# Designing a minibinder for flagellar FliJ

The target is the flagellar FliJ protein from Pseudomonadota: MRTPFDTAQRVQQRAVETVRVAISVEVERHSLIERESESLTQSVARERAVGHAVGWLTTDAWLARMRAERERLQHEARSVETRLATLRAQAAEAYGSMRVIDGAVDRHRDEMARAQEASEQGRLDDIAAARLARSRVAGR

The starting binder is: MSSAERVMRFFNRWLREFFRRNLSEPEEALRFFKSFERELKKLEKKADPEEKPLVKILIKDVEEAIKEFEEMVKEEKEKKK

The two are predicted to dock like this:
Amino acid sequence: MRTPFDTAQRVQQRAVETVRVAISVEVERHSLIERESESLTQSVARERAVGHAVGWLTTDAWLARMRAERERLQHEARSVETRLATLRAQAAEAYGSMRVIDGAVDRHRDEMARAQEASEQGRLDDIAAARLARSRVAGR
Amino acid sequence: MSSAERVMRFFNRWLREFFRRNLSEPEEALRFFKSFERELKKLEKKADPEEKPLVKILIKDVEEAIKEFEEMVKEEKEKKK
């Protein structure tokens, strides 16, 4: 039998999952930014090796653009890191709340089960008493 | 406070209050979640563009819970007949 506590617990569970998904998205975004930064580092190293061999007349503007792109990626990575720190704090709070809520749901479920057992025992006792009363009357 | 932190802190405070008040009766749960939905909708109007998608997901979850509470209230009224 479902109760309002079960429904509210599912709402909390979905919210925790939402935060977890948001963290996963940001982790993947950070990973992509780092791979792009490494790719830029490798491209600059290759172009410097070629420029050394043939001259470097045309590389200054290109190198300036690559530095600007690296700085942009570093700024984006720092932004992702800030958002991750916030999301991880929210996840910790959500997991703490979930533990409290799970305990409340379990206690409520146990209380309902005990109340149902007591009510069923009382009903069974009443039936037995009624049958005994009828048996006494019928056996006269 | 970041947009995700603010929204989730607000949301978790409401849910903790639900359990703190021991709202195990469907009619009480329904009234509480309707107030919760109203406050989430106010938050959505004030939310930054980055916050709005998260708030909308949370509102949808609360609306689904409201529908379940309405069903529970209807079931209780049928038992009284």

All structures and binding effects here are predicted by computer rather than measured.

## E5F, R6E, A29D, E68N

Problem: Binder E5 touches target T86 and Q90, A29 meets target P4, and E68 bonds with target T7 and R10. R6 has no steady partner. What do these mutations do?

Solution: Predicted affinity falls sharply, so the starting design remains the template. F5 shifts to target A89, while N68 only grazes T7 and R10. Losing the salt bridge to R10 probably contributes.

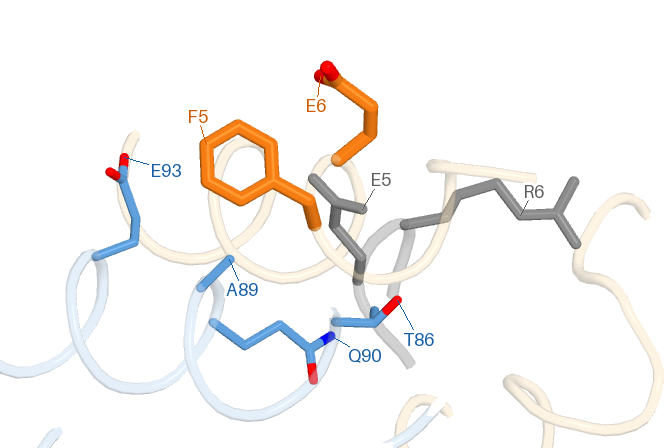
E5F and R6E near target T86, A89, Q90 and E93, with old side chains gray, new ones orange and target residues blue. In every panel, a dashed line is a polar contact in that particular model; only those that persist from model to model count as bonds in the text.

## E64Q, A65R, E71D, E75W

Problem: Binder E64 and E71 form salt bridges with target R14 and R2. A65 grazes target T7 and V11, and E75 grazes R2. How does this variant fare?

Solution: Predicted binding is far weaker, with no reliable placement. Neutralizing E64 or crowding position 65 could be responsible.

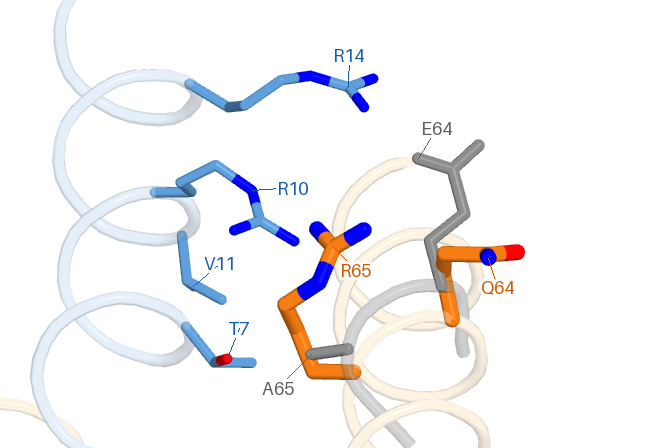
A65R and E64Q near target T7, R10, V11 and R14.

## A4N, N22V, F69V, M72H

Problem: Binder A4 and N22 brush target Q90 and F5, respectively. F69 covers target P4 and T7, and M72 covers R2 through P4. What follows?

Solution: The modelled interaction gets much weaker. The binding position is uncertain, leaving no contacts to explain why.

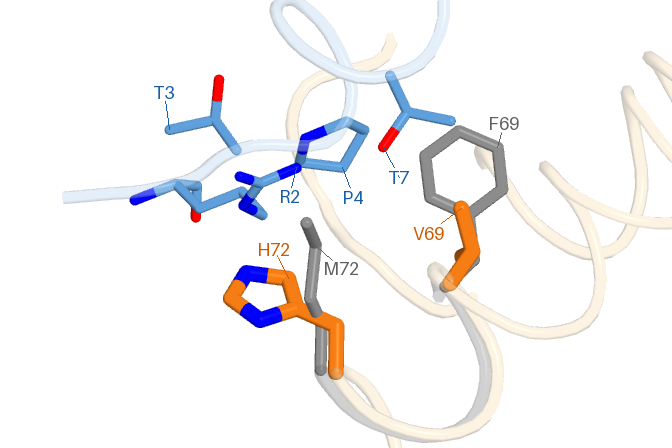
M72H and F69V near target R2, T3, P4 and T7.

## A4S, L58D, M72V

Problem: Binder L58 rests on target A15, while A4 and M72 lie by target Q90 and R2 through P4. What happens on replacing them?

Solution: Predicted affinity is far lower, and no dependable complex emerges. Aspartate may be costly beside nonpolar A15.

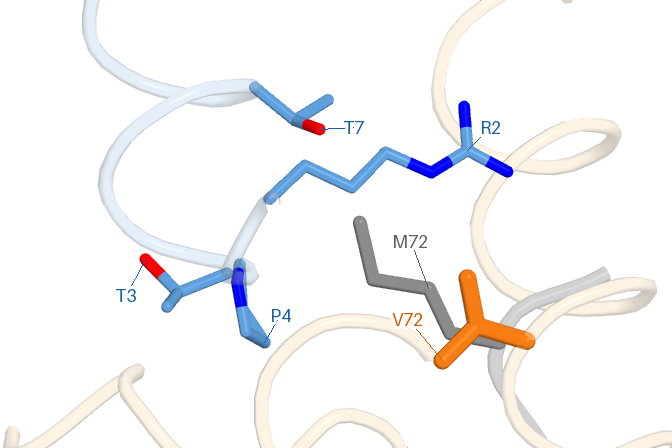
M72V near target R2, T3, P4 and T7, with the variant overlaid on the template's pose.

## A4G, E5L, L43A

Problem: In the binder's first helix, A4 skims target Q90, and E5 touches T86 and hydrogen-bonds to Q90. L43, in the second, has no steady target contact. How does binding respond?

Solution: Predicted binding is stronger, and this variant becomes the template. G4 makes a backbone hydrogen bond with target Q90, and L5 packs against A89 and Q90. Binder R9 and N12 gain bonds to target E93, though D61 loses its salt bridge to R14. Glycine may let the helix sit closer.

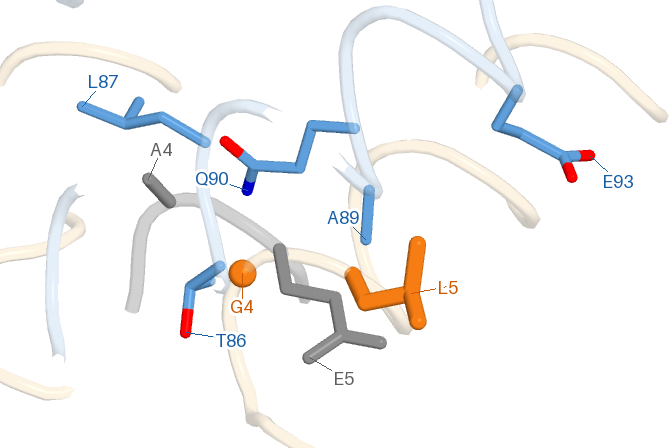
E5L and A4G near target T86, A89, Q90 and E93.

## F18L, A29P, I57V, F69L

Problem: Binder F18, A29 and F69 surround target P4. F18 also reaches target F5 and A8, F69 reaches T7, and I57 meets T18. What is the effect?

Solution: Predicted affinity drops steeply. L18 loses steady contact, V57 scarcely reaches T18, and L69 keeps only P4. P29 still touches P4, but proline may distort the binder's second helix.

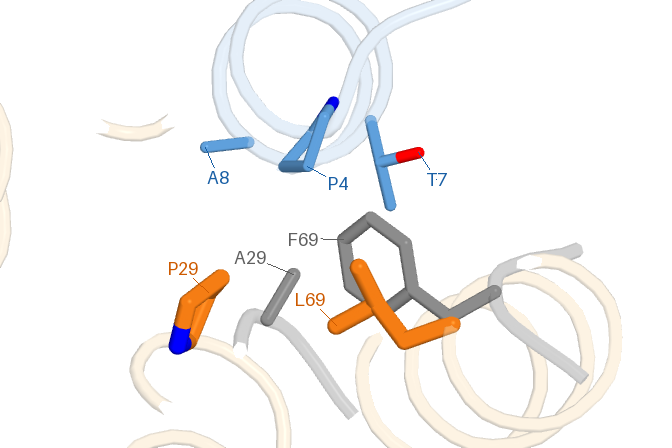
F69L and A29P near target P4, T7 and A8.

## G4T, L15T, N22Y, A29L

Problem: Binder G4 bonds to target Q90, L15 lies against V11 and Q12, N22 brushes F5, and A29 meets P4. How do these mutations compare?

Solution: The modelled interaction becomes far weaker, without a trustworthy arrangement. T15 offers less nonpolar surface, and the larger residues may not fit.

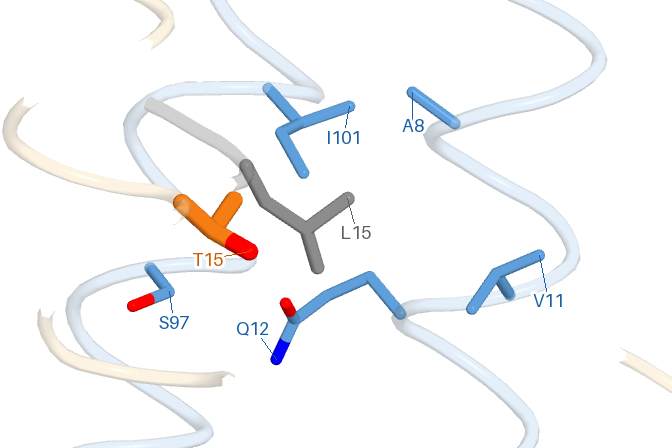
L15T near target A8, V11 and Q12.

## N12T, F18L, D61L, M72Q

Problem: Binder N12 contacts target Q12, E93 and S97, while F18 covers P4, F5 and A8. D61 lies against target R14, and M72 against R2 through P4. What results?

Solution: Predicted affinity rises, and all four mutations enter the template. T12 hydrogen-bonds to target E93 and Q72 to T7, while L18 keeps only F5. L61 packs on target R14 and A15, plausibly suiting alanine and arginine's hydrocarbon stem. Binder R16 also gains contact with target I101. No single mutation can be credited.

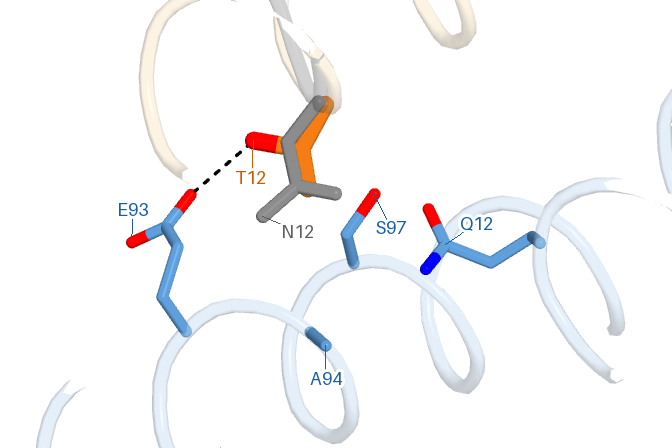
N12T near target Q12, E93, A94 and S97.

## N22G, E68D, F69L

Problem: Binder N22 skims target F5, E68 bonds with T7 and R10, and F69 covers P4 and T7. What do smaller residues do?

Solution: Predicted affinity is about the same, so the template stays. D68 keeps both bonds and adds a salt bridge to target R2, while L69 retains P4 and T7. Preserving charge and nonpolar character probably explains the tolerance.

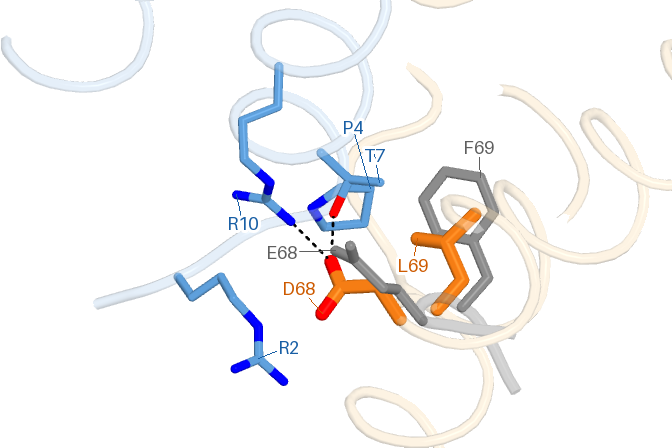
E68D and F69L near target R2, P4, T7 and R10.

## G4N, F19Y, N22L, A65L

Problem: Binder F19 nestles among target F5, A8, I101, A104 and V105. G4 bonds to target Q90, N22 grazes F5, and A65 grazes T7 and V11. How does this variant do?

Solution: Predicted binding is much weaker, and the placement is unresolved. Tyrosine's hydroxyl may suit that nonpolar patch poorly, or added bulk elsewhere may interfere.

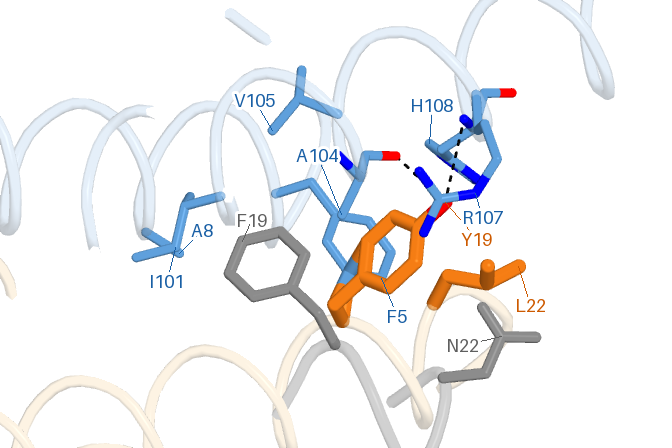
F19Y and N22L near target F5, A8, I101, A104 and V105.

## L15Y, N22I, P26M, E68A

Problem: Binder L15 meets target V11 and Q12, N22 skims F5, P26 touches P4, and E68 holds T7 and R10. What happens here?

Solution: Predicted affinity falls a long way, with no credible docking position. Alanine cannot make E68's bonds, and Y15 may be too large.

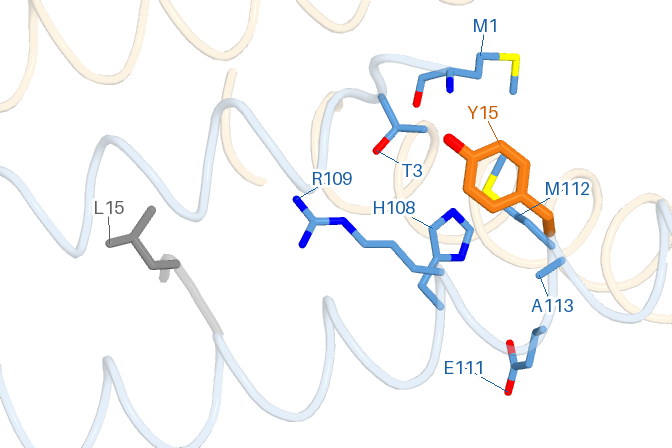
L15Y with target M1, T3, H108 and M112, with the variant overlaid on the template's pose.

## R9H, R16L, L23I, P26L

Problem: Binder R9 and R16 form salt bridges with target E93, and R16 also contacts S97, V100 and I101. P26 rests on target P4, while L23 brushes P4 and F5. What changes?

Solution: The modelled interaction gets weaker. H9 hydrogen-bonds to E93, L16 keeps only V100 and I101, and L26 scarcely reaches P4. Losing both salt bridges is a likely cause.

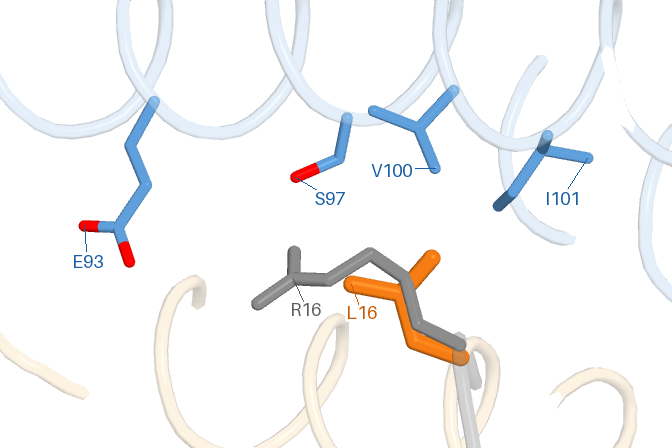
R16L near target E93, S97, V100 and I101.

## N22S, S24E, F69V, Q72L

Problem: Binder N22 and S24 lie by target F5, F69 covers P4 and T7, and Q72 bonds to T7. Where does this variant land?

Solution: Predicted binding is essentially unchanged, and the template is kept. E24 hydrogen-bonds to target H108, V69 keeps only T7, and L72 covers R2 through P4. These gains may offset lost bonds to T7 and Q90.

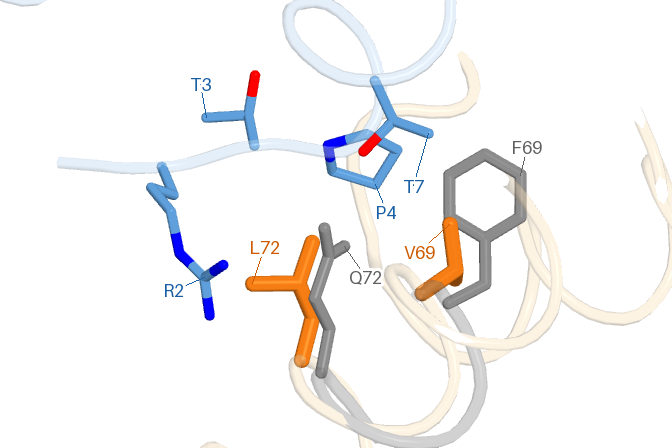
Q72L and F69V near target R2, T3, P4 and T7.

## R9Y, T12N, R16N

Problem: Binder R9, T12 and R16 all bond to target E93, and the last two also contact S97. What does replacing this trio do?

Solution: Predicted affinity is lower. Y9 rests on E93, N12 bonds to its backbone and to target Q12, and N16 bonds to S97. Neutral contacts apparently cannot replace the charge pairs.

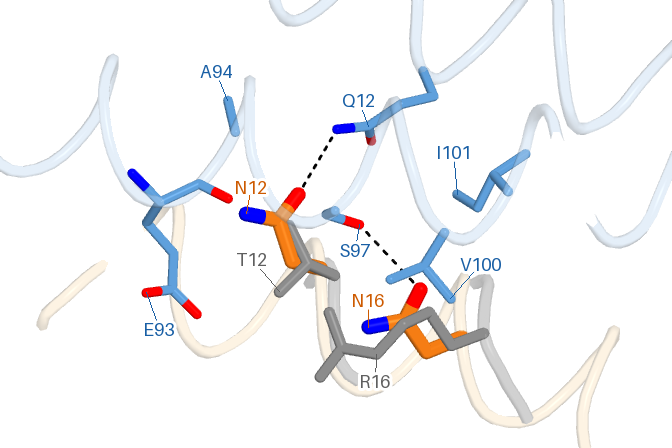
T12N and R16N near target Q12, E93, S97, V100 and I101.

## L5E, T12N, L18F

Problem: Binder L5 touches target A89, T12 contacts E93 and S97, and L18 meets F5. What does restoring the starting residues do?

Solution: Predicted binding is far weaker. F18 regains target P4 and A8, and E5 still touches A89, but N12 makes no bond to E93. Binder R16 loses target V100 and I101, suggesting that the first helix sits less snugly.

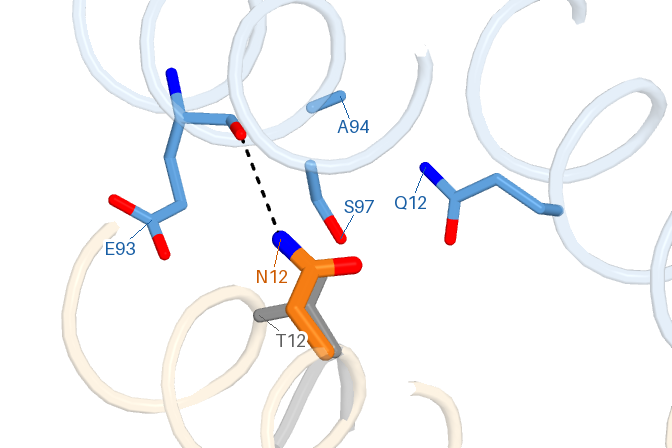
T12N near target Q12, E93, A94 and S97.

## G4L, N22L, L23F

Problem: Binder G4 bonds to target Q90, while loop residues N22 and L23 skim target F5. How do larger nonpolar side chains fare?

Solution: Predicted affinity plunges, and no convincing complex forms. Crowding is possible, as every variant exceeding alanine's size at position 4, or with a bulky nonpolar residue at 22, shares this result.

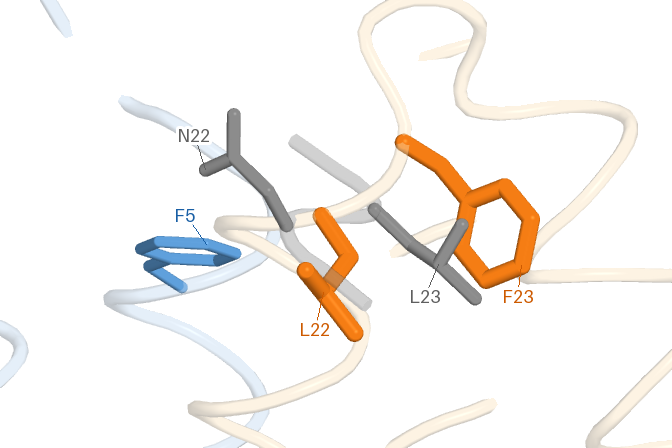
N22L and L23F with target F5, with the variant overlaid on the template's pose.

## M8H, F11L, R16S, E68Y

Problem: Binder M8 touches target Q90 and E93, and F11 covers V11 and A15. R16 and E68 form salt bridges with target E93 and R10. What is the outcome?

Solution: The modelled interaction gets much weaker, and the binder shifts. H8 moves to target A15 and V19, L11 keeps only V11, S16 loses steady contact, and Y68 lies against R2. Removing salt bridges on two binder helices probably contributes.

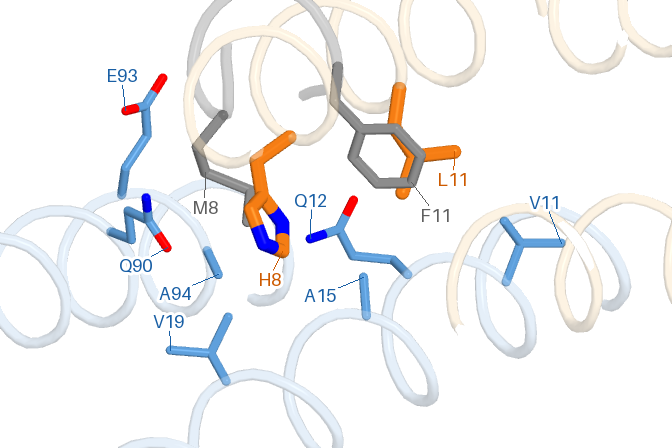
M8H and F11L near target V11, A15, V19, Q90 and E93.

## What the target wants

The best design carries A4G, E5L, N12T, F18L, L43A, D61L and M72Q. Its predicted binding is far stronger than the starting binder's, with a confidently modelled interface.

Its sequence is: MSSGLRVMRFFTRWLRELFRRNLSEPEEALRFFKSFERELKKAEKKADPEEKPLVKILIKLVEEAIKEFEEQVKEEKEKKK

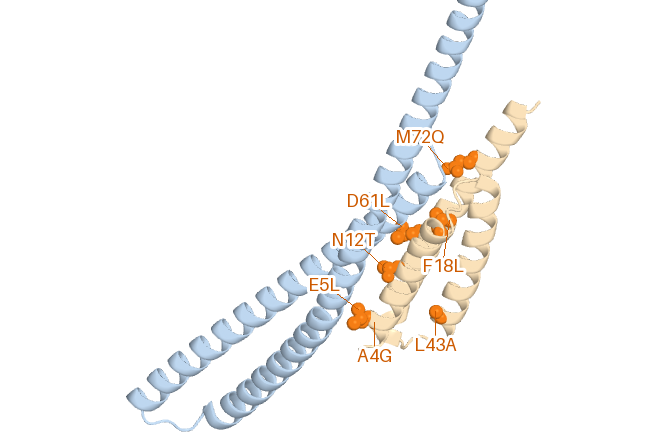
The final complex, with the target pale blue, the binder pale orange and the changed side chains as orange spheres.

Mutations always come in groups, so individual preferences are inferences. The predictions favor arginines at binder positions 9 and 16, with T12 between them, around target E93. They also favor acidic residues at 64 and 68, facing target R14 and R10.

Nonpolar binder residues carry much of the rest. F11 and L15 cover target V11, F19 fills the patch around target F5 and I101, L5 meets target A89, and L61 lies against target R14 and A15. Binder position 4 seems to need a very small residue, while 69 tolerates leucine or valine and 72 glutamine or leucine in some combinations.

The predictions argue against removing the charge pairs to target E93 and R10, enlarging binder position 4, placing bulky nonpolar residues at 22, or adding polar groups at 15, 19 and 58.